Interviewer: The target is a bacterial protein annotated as a probable enzyme related to lactoylglutathione lyase, possibly just one domain of it. Its sequence is: MVLLPQLNQHGDVKMSAEIPLVWSEIPVADMARAKRFYQEVLGLHCSEDPMPECEYVSVSRTSGDTACFGLIKHPQMAPSMTASVVYLHLGDKLGTTIGQLEAQGVQILLPPMPIKKGECGYCAQIADSEGNRLGLWAMQL

The starting binder is a nanobody, numbered sequentially along its chain: QVQLQESGGGLVQAGGSLRLSCAASGSISSIYYRTWYRQAPGKQREWVATMNSEGETVYASSVEGRFTLSRDNAKNTVYLQMNSLKPEDTAVYYCNLNQDGKQYWGQGTQVTVSS

Predicted starting complex, target first:
Amino acid sequence: MVLLPQLNQHGDVKMSAEIPLVWSEIPVADMARAKRFYQEVLGLHCSEDPMPECEYVSVSRTSGDTACFGLIKHPQMAPSMTASVVYLHLGDKLGTTIGQLEAQGVQILLPPMPIKKGECGYCAQIADSEGNRLGLWAMQL
Amino acid sequence: QVQLQESGGGLVQAGGSLRLSCAASGSISSIYYRTWYRQAPGKQREWVATMNSEGETVYASSVEGRFTLSRDNAKNTVYLQMNSLKPEDTAVYYCNLNQDGKQYWGQGTQVTVSS
């Protein structure tokens, strides 16, 4: 996991230090199945991250990118449809993304709908391979 | 249990119009989404348009300005008015009803737009 750099008062580059979310973890029941879903269906890059007490995979947009969240298999963390929803930005056009996922058999829980009449983009929700409710967002349909 | 029946497909010349209908029967929730998808030969299924239970609509960029969703609540029917049709609109059109993550599908209706 990597936070965006924060530069000093010289004004060269300033990243917001006021973003409080730094990482998310999505519980999985079967890591091999989850890796197939997140890599092959969602098109993300998964990297094994050896941990002594759990199975852990870091996820990034591509192999060259900084990781954005983790998949974790741990006895005290179970997939759920009724917990926090992590929203992912998979592609620039949400309608295209949803059509492609539906064609691959992904369960669409909520189809694309506008946020503030489209001023804040569009959202949808799907089920991942593990039984989590997963959000999708893009600025365009 | 919900069943969906599409109708209104057919053959039309480019620039023409068609209106598809999707009648729903069974128990319809107060919160739902009515969606049209389409699938052209050799291509993946494509989302076209969605209407929520409050009547708000969103359209794929490829059809915006040409297609219009509407509904008749008394008949539990949604309509897709397709104007200014192009050959690339040729596809099987499927209607879908989603209520709380459970999906119901019609059997599809063929739309063919000749150049």

Where do they meet?

Designer: Mainly along the target's Q107 to P114, a largely hydrophobic loop running into a strand, with L141 and a helix carrying G95 and E102 also involved. The nanobody uses its CDR loops and part of its framework. Every structure here, and every gain, loss or tie, is computed rather than measured.

Interviewer: Would the binder be predicted to bind better or worse after Y33F+V58P?

Designer: Worse. In the working design, CDR1's Y33 lies against the target's L110, P111 and M113, and CDR2's V58 against its P114, Y122 and L141. The variant has no reliable pose. Losing the hydroxyl or constraining the backbone with proline could each be responsible.

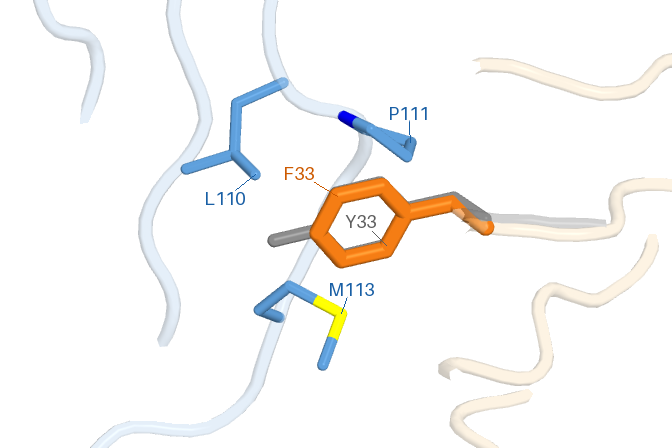
Y33F beside the target's L110, P111 and M113, with the old side chain gray, the new one orange and target residues blue. These views use one predicted model apiece and draw its polar contacts as dashes; a bond that most other predictions lack is treated as absent in the text.

Interviewer: How would you characterise the impact of Y33R on the modelled complex?

Designer: It is strongly destabilised, and its arrangement becomes uncertain. Tyrosine offers a flat ring to the target's leucine, proline and methionine. A flexible, charged arginine probably suits that nonpolar patch poorly.

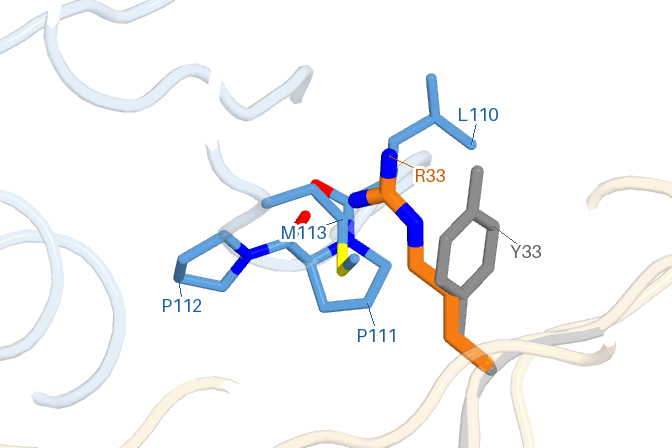
Y33R laid onto the earlier pose, with the target's L110 to M113.

Interviewer: Does the D100Y variant retain less predicted affinity than the working design?

Designer: Yes, far less. The binder's D100, in CDR3, has no consistent target contact, and the tyrosine variant cannot be placed reliably, so contacts don't explain this. The aspartate may help shape its loop.

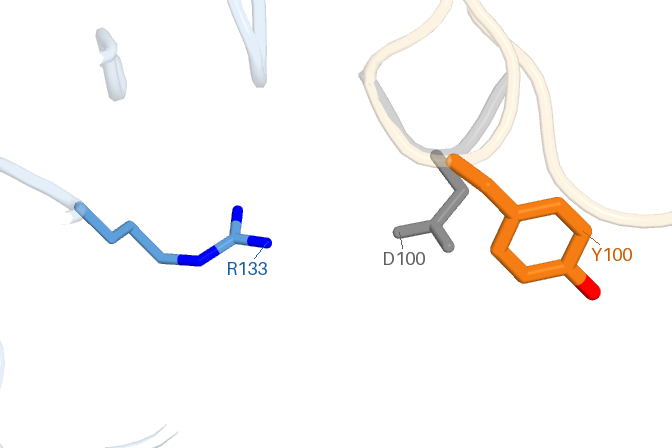
D100Y laid onto the earlier pose, with the target's R133.

Interviewer: Is binding expected to be better or worse after N98W+Q103F?

Designer: Much worse. In CDR3, N98 hydrogen-bonds to the backbone of the target's I108, while Q103 only grazes its Q107 and I108. No dependable pose emerges with the two aromatics. They may crowd the target's loop, but their effects can't be separated.

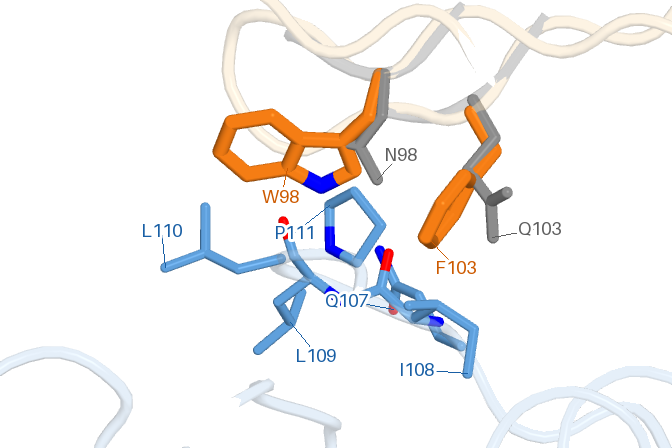
N98W+Q103F laid onto the earlier pose, with the target's Q107 to P111.

Interviewer: What does Y32N do to the computed bound state?

Designer: It destabilises it. The binder's Y32 makes no lasting contact with the target, and the variant's placement is uncertain. Perhaps the ring supports CDR1 and its neighbour Y33, though the contacts can't show that.

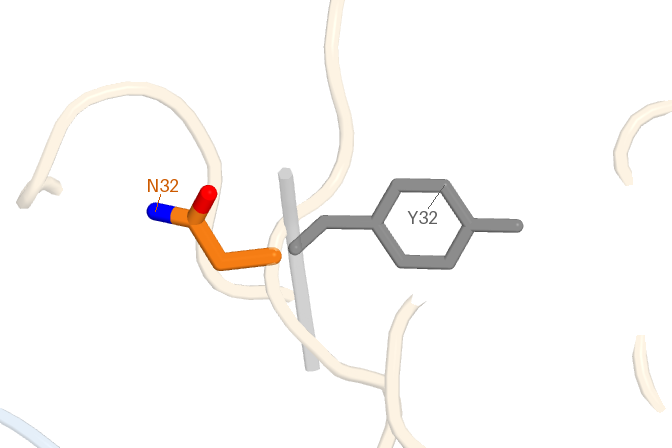
Y32N laid onto the earlier pose, with no target residue close enough to draw.

Interviewer: Does T50F+V58Y leave less predicted affinity than the working design has?

Designer: Yes, much less. These CDR2 residues are compact, with T50 resting on the target's P111 and V58 on its P114, Y122 and L141. The variant finds no convincing fit, possibly because there isn't room for both rings.

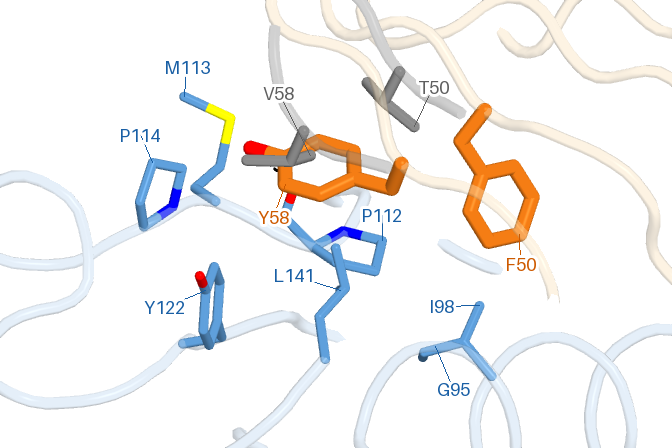
T50F+V58Y, with target residues including P112, M113, P114, Y122 and L141.

Interviewer: Would N98S make predicted binding better or worse?

Designer: Far worse, with no trustworthy pose. Serine can form hydrogen bonds, but it is shorter than asparagine and may not reach the backbone of the target's I108. With the earlier tryptophan variant, this suggests the position needs the right length as well as polarity.

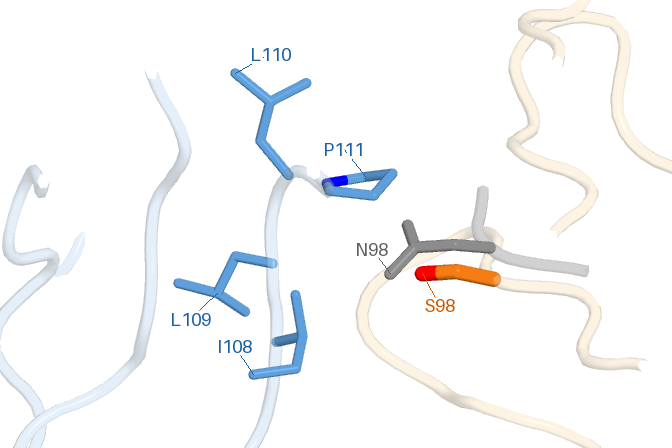
N98S, with the target's I108 to P111.

Interviewer: How does Y33Q affect the modelled complex?

Designer: It is destabilised, and again the pose is unresolved. Glutamine is neutral, so arginine's charge is unlikely to be the whole story at this position. The target's L110, P111 and M113 seem to prefer tyrosine's broad ring to a flexible polar chain.

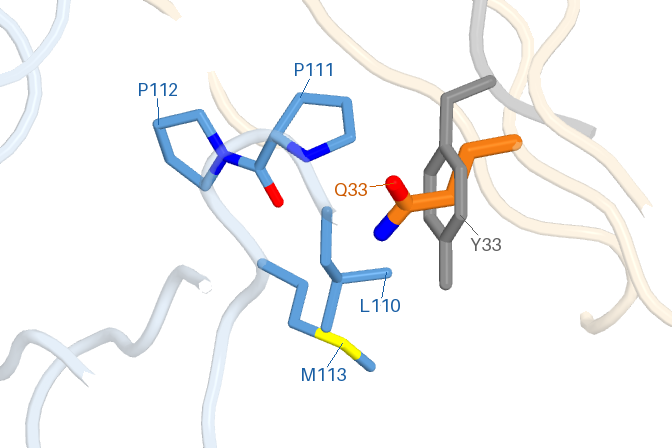
Y33Q, with the target's L110 to M113.

Interviewer: Does the G101D variant hold less predicted affinity than the working design?

Designer: No, it holds far more, and becomes the working design. The binder's G101, in CDR3, offers only a backbone hydrogen bond to the target's Q107. Aspartate keeps that, leans against the target's L109 and forms a salt bridge with its R133. Elsewhere, the binder's T50, N98 and Q103 gain contact with M113, P111 and I108 respectively. The charge pair probably anchors the loop and helps the surrounding surface settle.

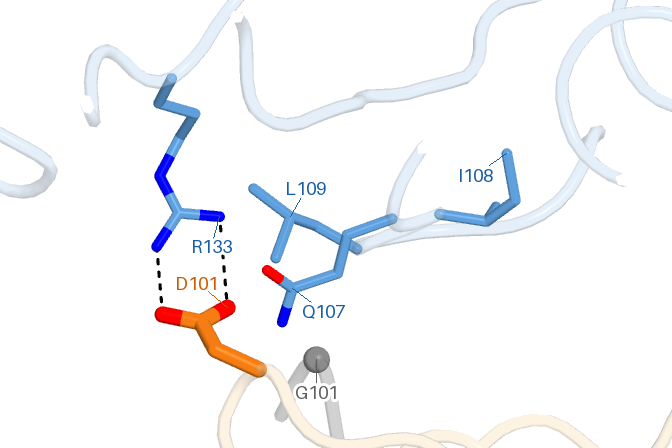
G101D, with the target's Q107, I108, L109 and R133.

Interviewer: Better or worse predicted binding after Y59I?

Designer: Neither, it should be similar, so the working design stays. Tyrosine and isoleucine alike only brush the target's L141 from this CDR2 position. The binder's T50 loses its contact with the target's M113, apparently at little cost.

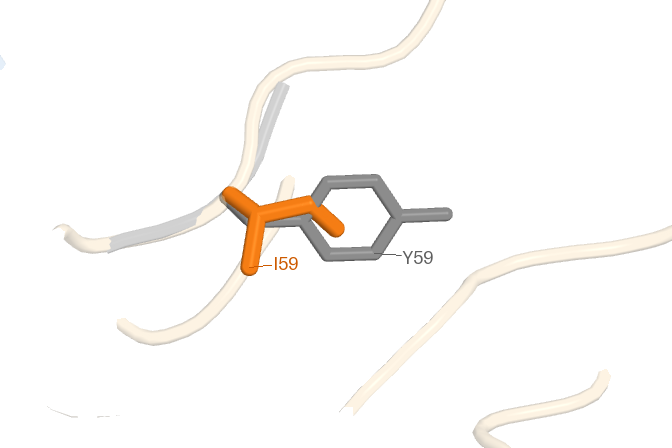
Y59I, with no target residue close enough to draw.

Interviewer: How would you describe the effect of V58A+Y59I on the computed bound state?

Designer: It is stabilised, and both mutations enter the working design. Alanine keeps valine's contact with the target's L141 but gives up P114 and Y122, while I59 stays peripheral. Since Y59I alone is neutral, V58A probably supplies the gain, at least alongside I59. A smaller side chain may let the surfaces sit together more easily.

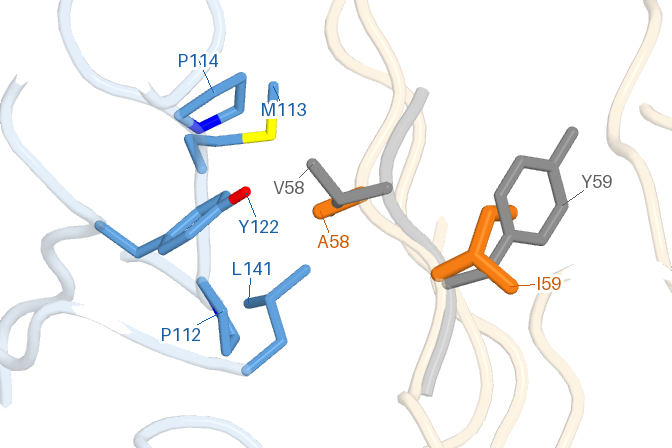
V58A+Y59I, with the target's P112 to P114, Y122 and L141.

Interviewer: Does A58V+D101G retain less predicted affinity than the working design?

Designer: Yes, far less. Valine regains the target's P114 and Y122, while glycine keeps the backbone bond to Q107 but loses L109 and the R133 salt bridge. Both are reversions, and the result agrees with the earlier gains at these positions.

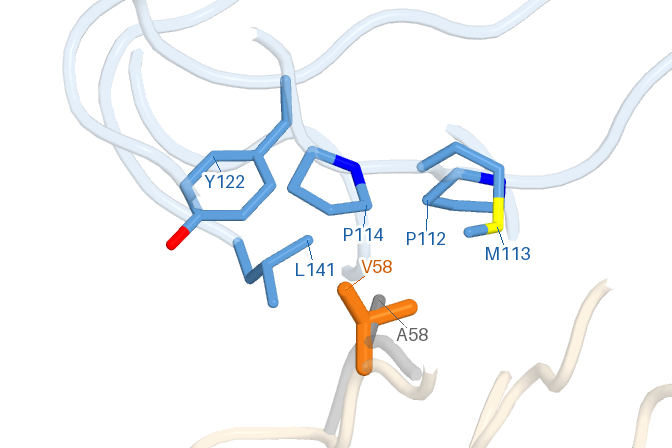
A58V, with the target's P112 to P114, Y122 and L141.

Interviewer: Would you expect better or worse binding after E56D?

Designer: About the same, and it isn't carried forward. CDR2's E56 lies against the target's M113, which the shorter aspartate hardly reaches. The charge is preserved, and that contact seems to contribute little.

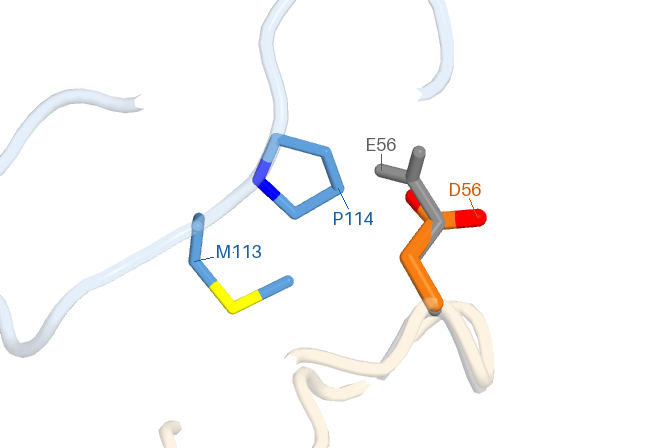
E56D, with the target's M113 and P114.

Interviewer: What is the impact of D101V+Q103M on the modelled complex?

Designer: It is destabilised. Valine preserves the backbone bond to the target's Q107 and the contact with L109, but cannot form a salt bridge with R133. Methionine sits more firmly against the target's I108 than glutamine does. The missing charge pair is the likeliest cause, although the mutations come together.

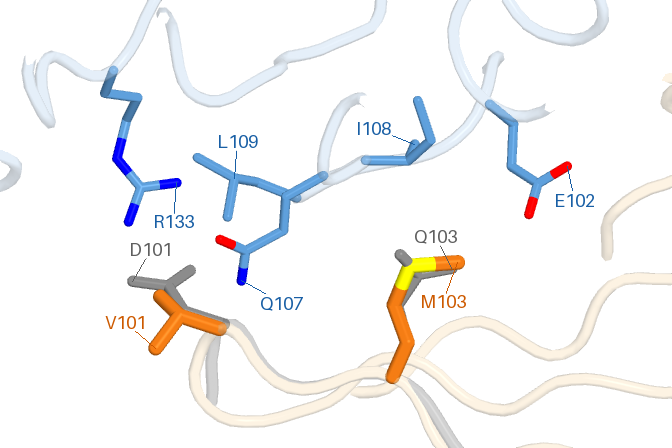
D101V+Q103M, with the target's E102, Q107 to L109 and R133.

Interviewer: Is predicted affinity lower with T57Q+Q103F than in the working design?

Designer: Yes, much lower. CDR2 position 57 skims the target's M113 and P114 either way. Phenylalanine spreads over its Q107, I108 and L109, the binder's R45 gains nonpolar contact with E102, and N98 bonds to L109's backbone. However, the binder's N98 loses P111, and its D101 loses both the Q107 bond and L109. The ring may displace CDR3, though T57Q can't be excluded.

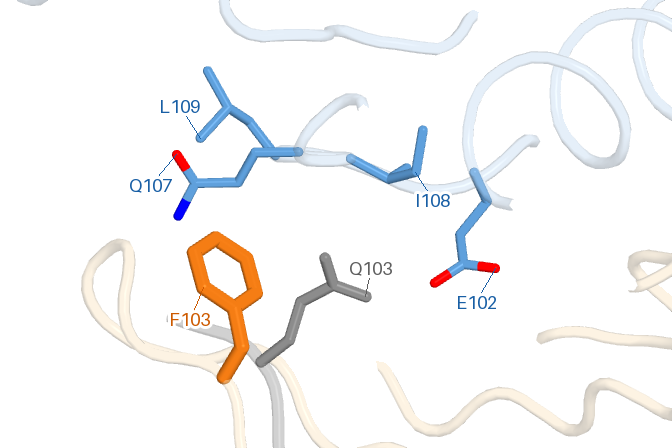
Q103F, with the target's E102 and Q107 to L109.

Interviewer: Is the binder predicted to bind better or worse after R34M+T35S?

Designer: Better, and both join the working design. In CDR1, neither arginine nor methionine at 34 engages the target consistently, and threonine and serine at 35 both just graze its P111. The contacts don't explain the gain. The pair might improve the nanobody's own structure next to Y33.

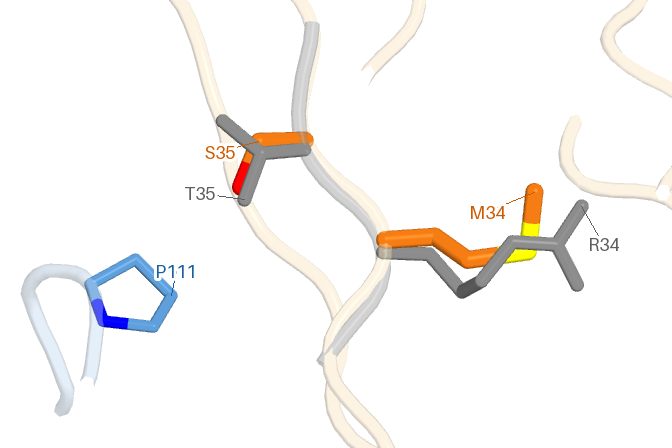
R34M+T35S, with the target's P111.

Interviewer: And how does the computed bound state respond to Y33N+T50D?

Designer: It is greatly destabilised, with no clear pose. The binder's Y33 and T50 both cover the target's P111 and M113, and Y33 also reaches L110. Removing the ring and adding a carboxylate probably mismatches this greasy surface, but neither mutation can be singled out.

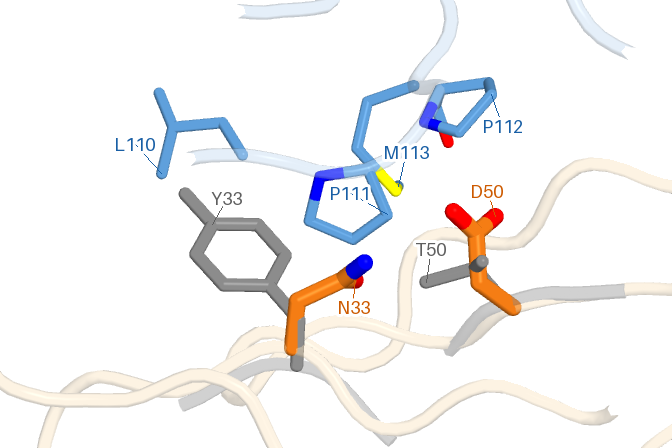
Y33N+T50D laid onto the earlier pose, with the target's L110 to M113.

Interviewer: Which design comes out best overall?

Designer: The one carrying R34M+T35S+V58A+Y59I+G101D. It has a confidently modelled interface and is predicted to bind far better than the start. Its sequence is: QVQLQESGGGLVQAGGSLRLSCAASGSISSIYYMSWYRQAPGKQREWVATMNSEGETAIASSVEGRFTLSRDNAKNTVYLQMNSLKPEDTAVYYCNLNQDDKQYWGQGTQVTVSS

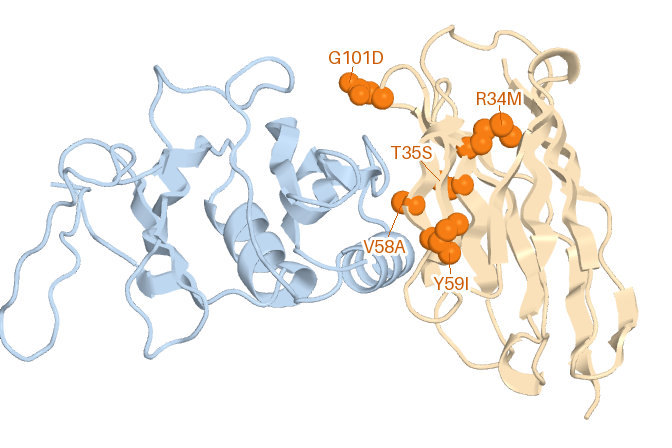
The final complex, with the target pale blue, the binder pale orange and side chains that differ from the start as orange spheres.

Interviewer: So what does this target want from a binder?

Designer: The predictions favor covering its hydrophobic L110, P111 and M113 with tyrosine at binder position 33, backed by a compact T50. In CDR3, they favor asparagine at 98 to reach the backbone of the target's I108, and aspartate at 101 to pair with its R133, the clearest single gain. Near the target's L141, a small alanine at binder position 58 is preferred.

The framework contributes too, although no variant probes these contacts. The binder's W47 meets the target's G95, P112 and L141, its Y37 and W105 lie against E102, and its R45 forms a salt bridge with that glutamate. Binder positions 56 and 59 tolerate the substitutions tried.

The predictions discourage flexible or small polar residues at 33, losing the charge at 101, and combinations that put large rings at 50, 58, 98 or 103. They also favor keeping the binder's Y32 and D100, and adopting M34 with S35, even though these residues have little or no direct contact with the target.